# A nanobody against a Sphingomonas ferredoxin subunit

The starting design is a 124-residue nanobody modelled with its CDR loops against the ferredoxin subunit of a nitrite reductase or ring-hydroxylating dioxygenase from Sphingomonas sp. YR710.

Target sequence: MIPWSAGTVSERPEAIDEHVSLVPIGIAGRPFGCPGTGRVMTFTRVCGIDDVGPLGKNSFYLMDVGIEVLILRDRQGVMRAFEGVCPHEDYPLVEGHFDGSTITCAAHGWIIDGITGKGVSPASCRIAAYPLKVEGGDIFVDFDNQLEN

Starting nanobody: DVQLVESGGGLVHPGGSLRLSCAASGRLEDFDATGWFRQAPGKDREFVAAIRNKRGRTYYADSVQGRFTISRDNDKNSVYLQMNSLKPEDTAVYYCAARDPKNRGLGEPRSIYWGRGTQVTVSS

Numbering runs sequentially along each chain, not by an antibody scheme. CDR1 and CDR2 gather around the target's Tyr61, and CDR2 also reaches its Glu68 and its Asp90–Pro92 loop. CDR3 lies along the target's Met63–Gly66 stretch, while the framework touches its Trp4 and Met63.

Every structure and outcome here comes from computational prediction of the interface, and none is measured. Each variant is built on and compared with the template, the best design so far. All swaps are in the binder.

## CDR2 and the neighbouring loops

Arg55 in CDR2 rests against the target's Tyr91. Is the R55Y variant predicted to be a stronger or weaker binder than the starting design?

Stronger, and it becomes the template. The pose shifts, and Tyr55 lies along the target's Asp90, Tyr91 and Pro92 while hydrogen-bonding to the Glu89 backbone. The binder's Tyr59 also gains contact with the target's Phe60. A flat ring with a hydroxyl probably suits this loop, offering both broad contact and a polar anchor.

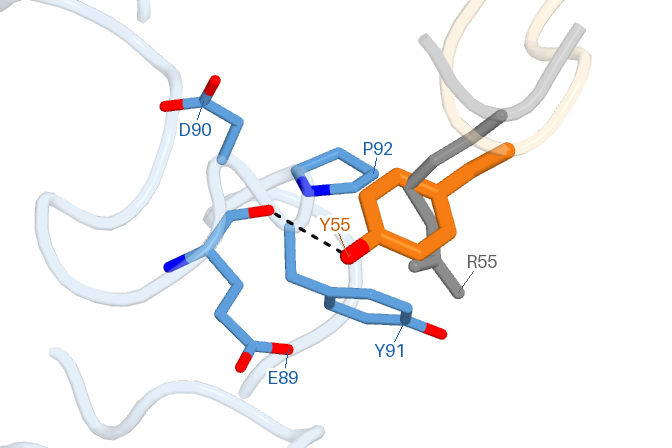
R55Y beside the target's Glu89–Pro92, with the old side chain gray, the new one orange and target residues blue. In every panel, a dashed line is a polar contact in that particular model; some don't hold up in repeat predictions, and the text doesn't count them.

Gly35 in CDR1 grazes the target's Met63, and Ile112 in CDR3 grazes its Met63 and Asp64. Is G35D with I112V a predicted upgrade?

No, a large downgrade, with no reliable pose. A charge near the greasy methionine may be costly, but the two swaps cannot be separated.

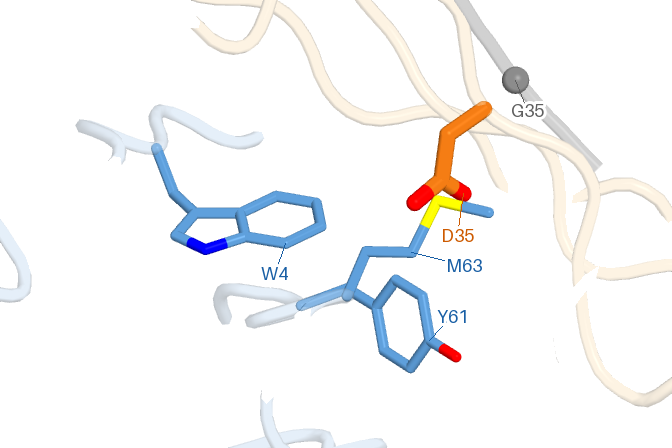
G35D laid onto the earlier design's pose, near the target's Trp4, Tyr61 and Met63.

Neither Asn53 in CDR2 nor Arg110 in CDR3 touches the target consistently. With N53W and R110K, is modelled binding tightened or loosened?

Tightened, by the look of it, and both swaps join R55Y in the template. Neither new residue makes steady contact. Elsewhere, Lys54 gains a hydrogen bond to the target's Glu89 backbone and Arg104 to its Gly66 backbone, while Arg99 loses its bond to the target's Asp64. The benefit may come indirectly through loop shape, and neither swap can take the credit alone.

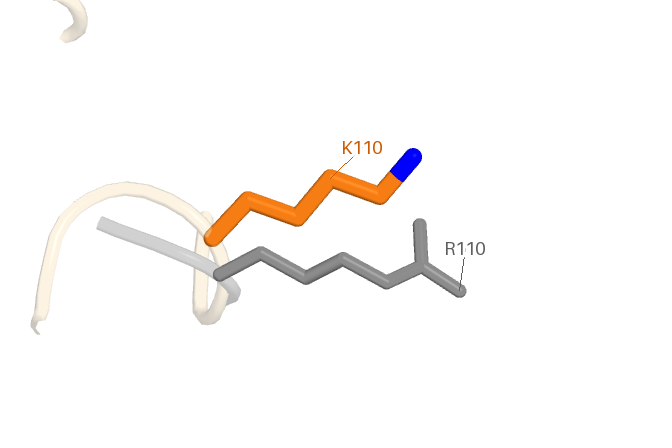
R110K, with no target residue close enough to be drawn.

## CDR3 along the target's Met63–Gly66

Arg99 in CDR3 hydrogen-bonds to the target's backbone at Met63 and Val65 and leans on Met63 and Gly66. Is the R99Y variant expected to bind less well than the template?

Yes, weaker binding is predicted. Tyr99 covers the same stretch and keeps the bond to the target's Val65, but loses the one to Met63. Arginine can donate hydrogen bonds in several directions, which a hydroxyl probably cannot match.

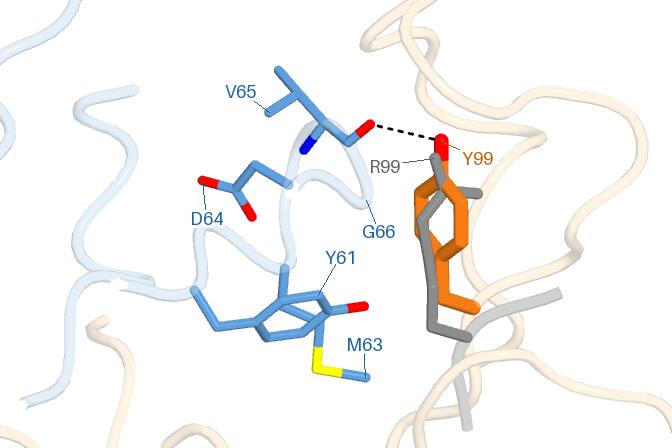
R99Y beside the target's Tyr61 and Met63–Gly66.

Does R99M, replacing that same backbone-bonding arginine, reduce the binder's predicted affinity?

Yes, sharply. Met99 still touches the target's Met63 and Gly66 but forms no hydrogen bonds, and the pose shifts. Arg104 trades its bond to the target's Gly66 for a salt bridge with Asp90. Nonpolar contact alone seems insufficient at position 99.

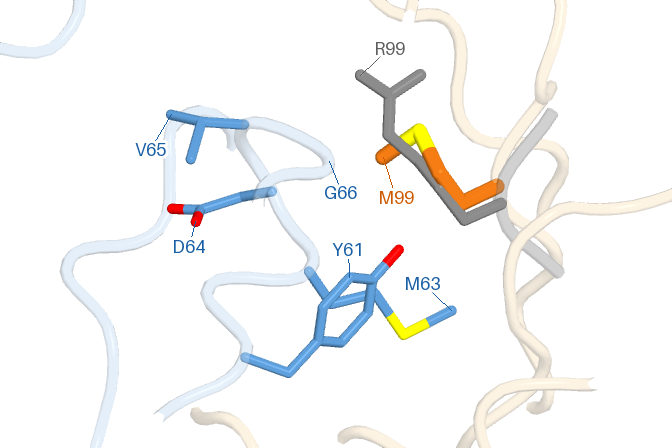
R99M beside the target's Tyr61 and Met63–Gly66.

Arg52 in CDR2 rests on the target's Tyr61 and forms a salt bridge with its Glu68, while Arg99 holds the target's backbone. Is the R52K plus R99M variant expected to be a stronger or weaker binder?

Weaker. Lys52 keeps the arginine's contacts, but Met99 again makes no hydrogen bonds. In a shifted pose, Arg104 and Gly105 also release the target's Gly66 and Val65. The loosened CDR3 is a likely cause, though the contacts do not explain why the drop is smaller than with R99M alone.

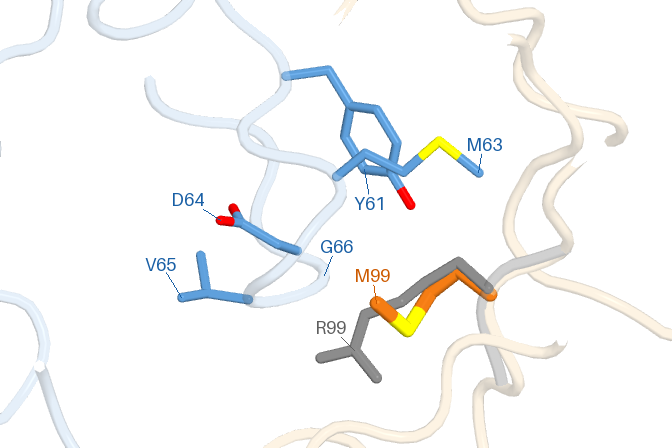
R99M near the target's Tyr61 and Met63–Gly66, with the old binder laid onto the new pose.

Gly105 in CDR3 shares a backbone-to-backbone hydrogen bond with the target's Val65, which Arg99 also holds. Is R99M with G105R a predicted upgrade?

No, a downgrade, though milder than R99M alone. The pose shifts, Arg105 finds no steady partner, and Met99 makes only nonpolar contact. Losing hold of the target's Val65 probably contributes.

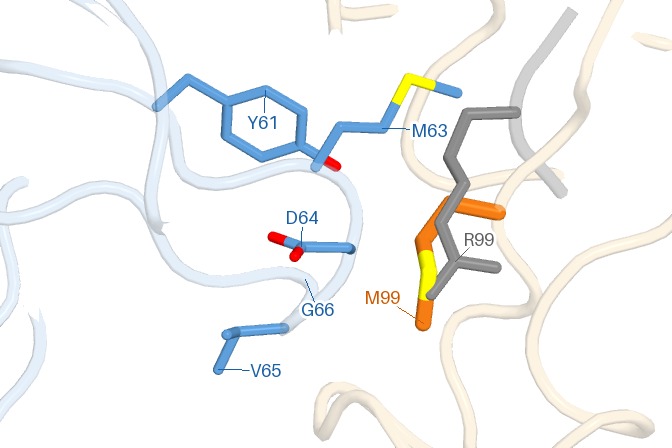
R99M beside the target's Tyr61 and Met63–Gly66.

## CDR1 and CDR2 around the target's Tyr61 and Pro92

Arg57 in CDR2 lies against the target's Pro92 and, in the template, forms a salt bridge with its Glu95. With R57D, is modelled binding tightened or loosened?

Greatly loosened, by the look of it. The pose shifts, and Asp57 still touches the target's Pro92 but sits near its Glu68. Turning attraction into repulsion on this acidic patch is the likely cost.

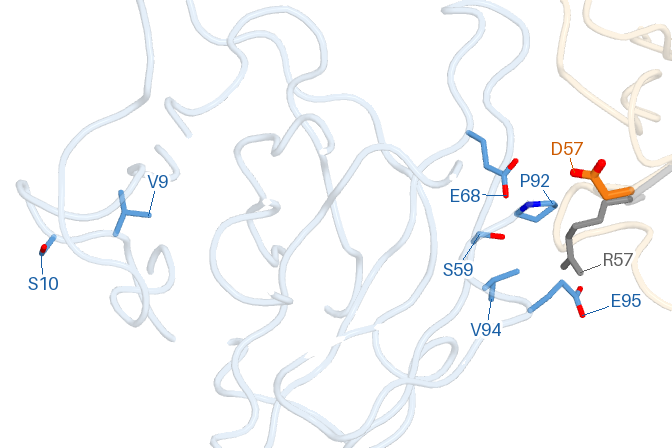
R57D among target residues including Glu68, Pro92, Val94 and Glu95.

Gly35 in CDR1 only brushes the target's Met63, and Ala50 in CDR2 sits against its Tyr61. Would the G35A plus A50P variant be expected to bind less well?

Yes, much weaker binding is predicted. The binder adopts a different pose, with Ala35 against the target's Trp4 and Pro50 still on its Tyr61. Added bulk or proline's rigid backbone may disturb a close fit, and either swap could be responsible.

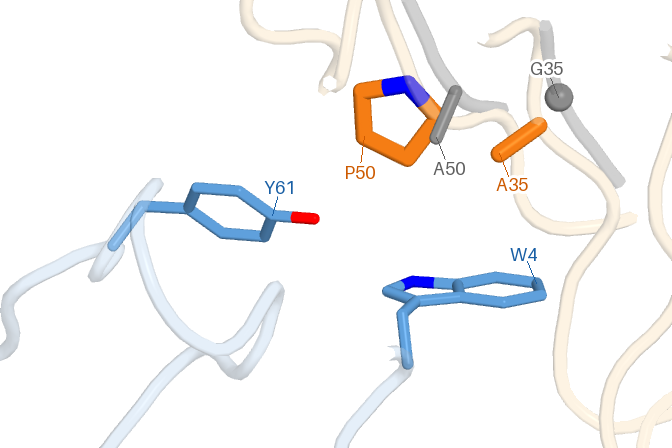
A50P and G35A near the target's Trp4 and Tyr61, with the old binder laid onto the new pose.

Asp32 in CDR1 both touches and hydrogen-bonds to the target's Tyr61. Does D32N reduce predicted affinity?

Yes, it reduces it. Asn32 leaves the target's Tyr61 and bonds to its Gly66 backbone, while Arg104 moves from that backbone to the target's Ile67 and Glu83. The neutral amide may be a poorer partner for the tyrosine than aspartate is.

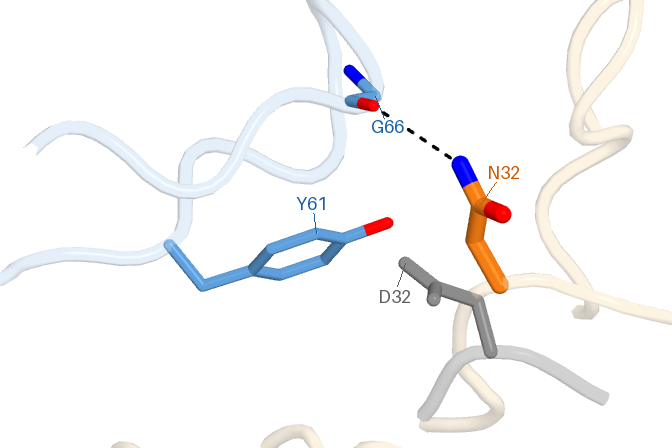
D32N beside the target's Tyr61 and Gly66.

Tyr55 in CDR2 covers the target's Asp90–Pro92 and bonds to its Glu89 backbone. Is the Y55P variant predicted to be a stronger or weaker binder?

Much weaker. Pro55 reaches only the target's Pro92, and neighbouring Lys54 also loses its bond to the target's Glu89. Proline lacks tyrosine's reach and hydroxyl, which supports the inference that this site favors a broad, hydrogen-bonding ring.

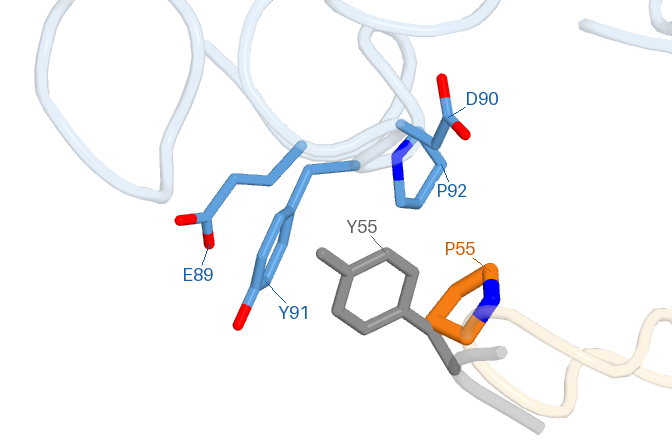
Y55P beside the target's Glu89–Pro92.

Tyr59 in CDR2 lies against the target's Phe60 and Tyr61 and hydrogen-bonds to its Glu68, while Arg99 bonds to its Met63 and Val65 backbone. Is Y59L with R99K a predicted upgrade?

No, a large downgrade. In a shifted pose, Leu59 keeps only the target's Tyr61, and Lys99 bonds to its Asp64 backbone instead. Arg104 and Gly105 lose their backbone bonds too. Both CDR2 and CDR3 appear less well anchored, so the blame cannot be divided.

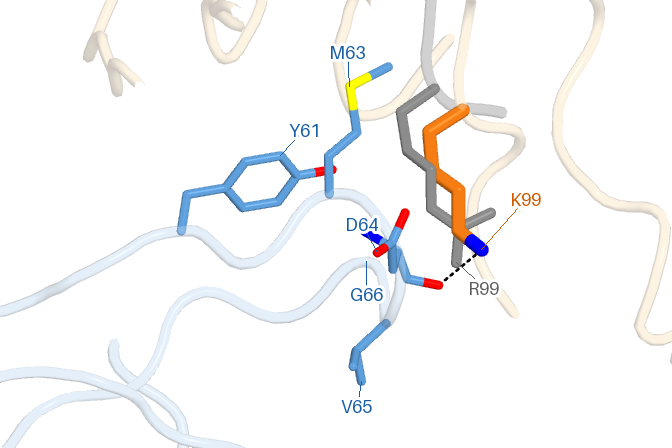
R99K beside the target's Tyr61 and Met63–Gly66.

Asp32 in CDR1 is hydrogen-bonded to the target's Tyr61. With D32E, is modelled binding tightened or loosened?

Loosened, by the look of it. Glu32 keeps that bond and also touches the target's Gly66, though Lys54 lets go of the target's Glu89. The contacts do not clearly explain the drop. Taken with D32N, it suggests that both aspartate's charge and its short length matter.

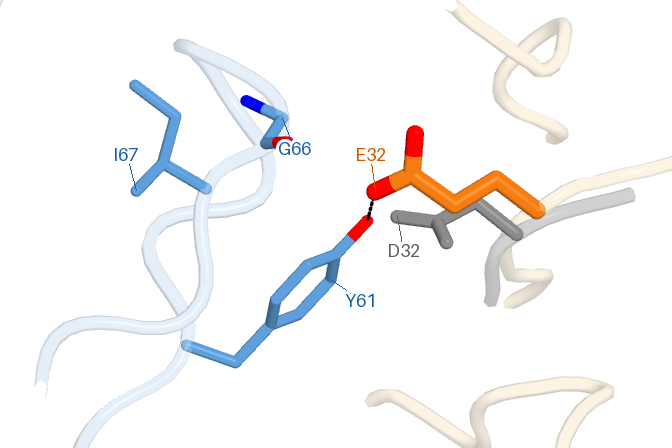
D32E beside the target's Tyr61, Gly66 and Ile67.

## The face over the target's Tyr61 and Met63

Arg52 in CDR2 meets the target's Tyr61 and Glu68, and Arg99 in CDR3 holds its Met63 and Val65 backbone. Is the R52W plus R99K variant predicted to bind less well?

Yes, far weaker binding is expected, and no trustworthy pose emerges. Tryptophan cannot form a salt bridge, and lysine offers fewer hydrogen-bonding options than arginine. Either change could contribute.

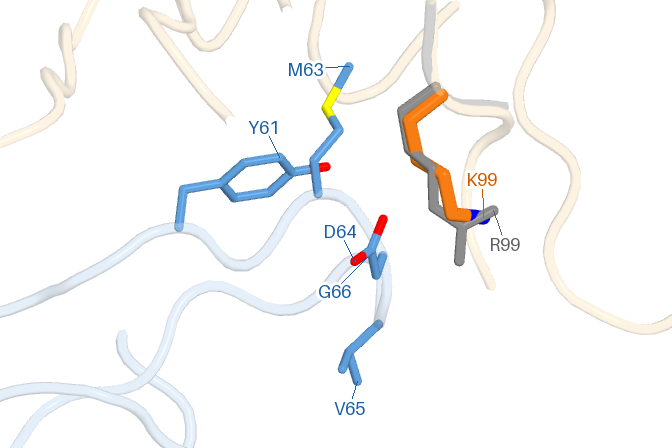
R99K with the target's Tyr61 and Met63–Gly66.

Arg52 rests on the target's Tyr61 and pairs with its Glu68, while Ile112 in CDR3 skims its Met63 and Asp64. Does R52K with I112L reduce predicted affinity?

Yes, it reduces it. Lys52 preserves the arginine's contacts, and Leu112 and the framework's Phe47 settle against the target's Met63. These contacts do not account for the loss. Arginine's flat tip may suit the tyrosine better, but neither swap is tested alone.

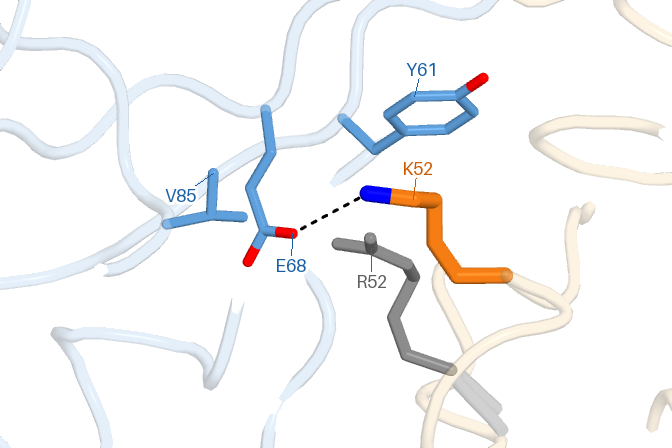
R52K beside the target's Tyr61, Glu68 and Val85.

Ala50 in CDR2 sets its methyl group against the target's Tyr61. Is the A50G variant expected to be a stronger or weaker binder?

Much weaker. Gly50 makes no steady contact and the pose shifts. The methyl probably fills a small space beside the ring, and glycine may also make the backbone too flexible.

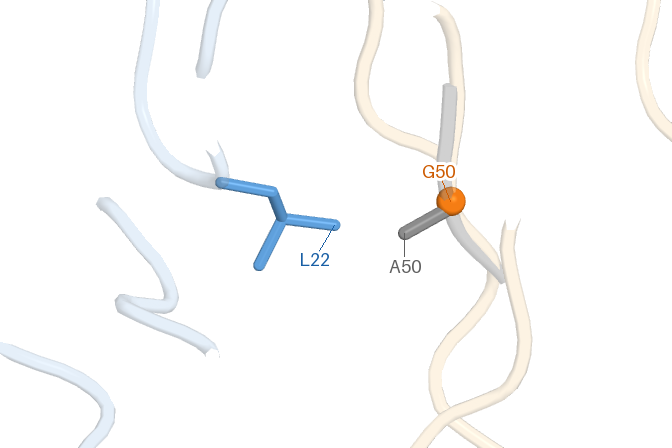
A50G with the target's Leu22, the old binder laid onto the new pose.

Ala97, at the base of CDR3, only just reaches the target's Met63. Is A97Y a predicted upgrade?

No, a large downgrade, with no dependable pose. A tyrosine may simply be too big here, crowding the target or the binder's own loop.

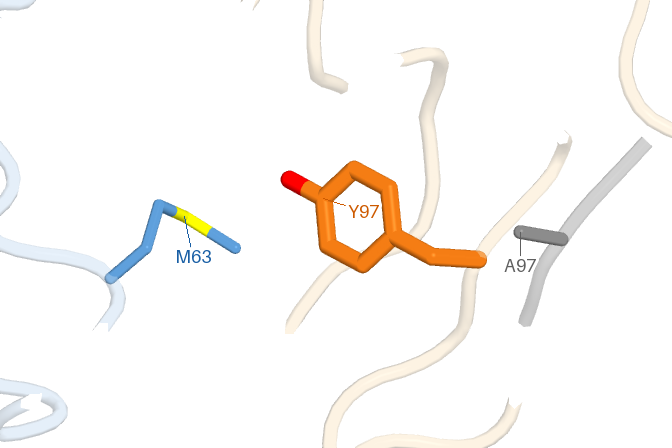
A97Y with the target's Met63.

Phe31 in CDR1 has no steady contact with the target, while Arg99 bonds to the target's Met63 and Val65 backbone. With F31I and R99M, is modelled binding tightened or loosened?

Loosened, by the look of it. Ile31 finds no steady partner either, Met99 makes no hydrogen bonds, and Gly105 releases the target's Val65. The missing backbone bonds are again a likely cause, though the contacts leave unclear why the drop is milder than with R99M alone.

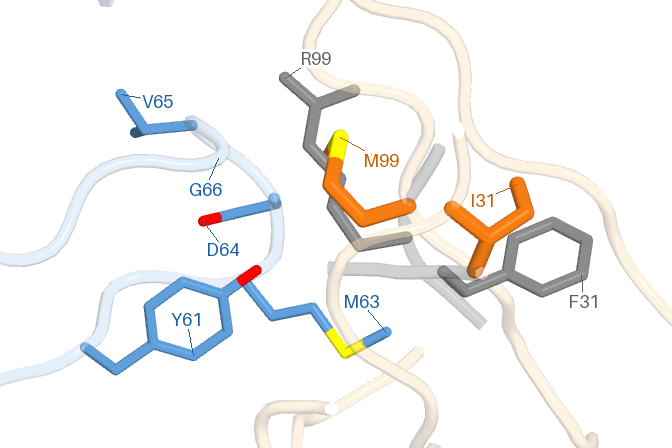
R99M beside the target's Tyr61 and Met63–Gly66, in the variant with F31I.

## The whole interface

The best design carries N53W, R55Y and R110K. It is predicted to bind far better than the starting design, with moderate confidence in the modelled interface.

Final nanobody: DVQLVESGGGLVHPGGSLRLSCAASGRLEDFDATGWFRQAPGKDREFVAAIRWKYGRTYYADSVQGRFTISRDNDKNSVYLQMNSLKPEDTAVYYCAARDPKNRGLGEPKSIYWGRGTQVTVSS

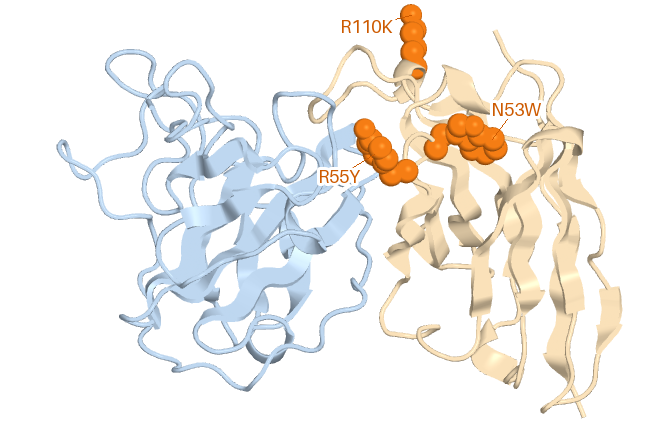
The final complex, with the target pale blue, the binder pale orange and side chains that differ from the start as orange spheres.

Around the target's Tyr61, the predictions favor a short acid at binder position 32 and alanine's small methyl at 50. Arg52 and Tyr59 touch the same ring and bond to the target's Glu68, although they are only ever changed alongside other residues.

For the target's Glu89–Pro92 loop, the predictions favor tyrosine at 55, with a positive side chain at 57 facing the nearby acids. Along the target's Met63–Gly66 backbone, they favor arginine at 99, supported by hydrogen bonds from Arg104 and Gly105. Trp53 and Lys110 are favored as a pair, though neither makes steady contact.

The predictions argue against an acid at 57, proline at 55, glycine at 50, a bulky ring at 97, and any of the tested replacements for Arg99. Gly35 is also best left alone, on the weaker evidence of paired swaps.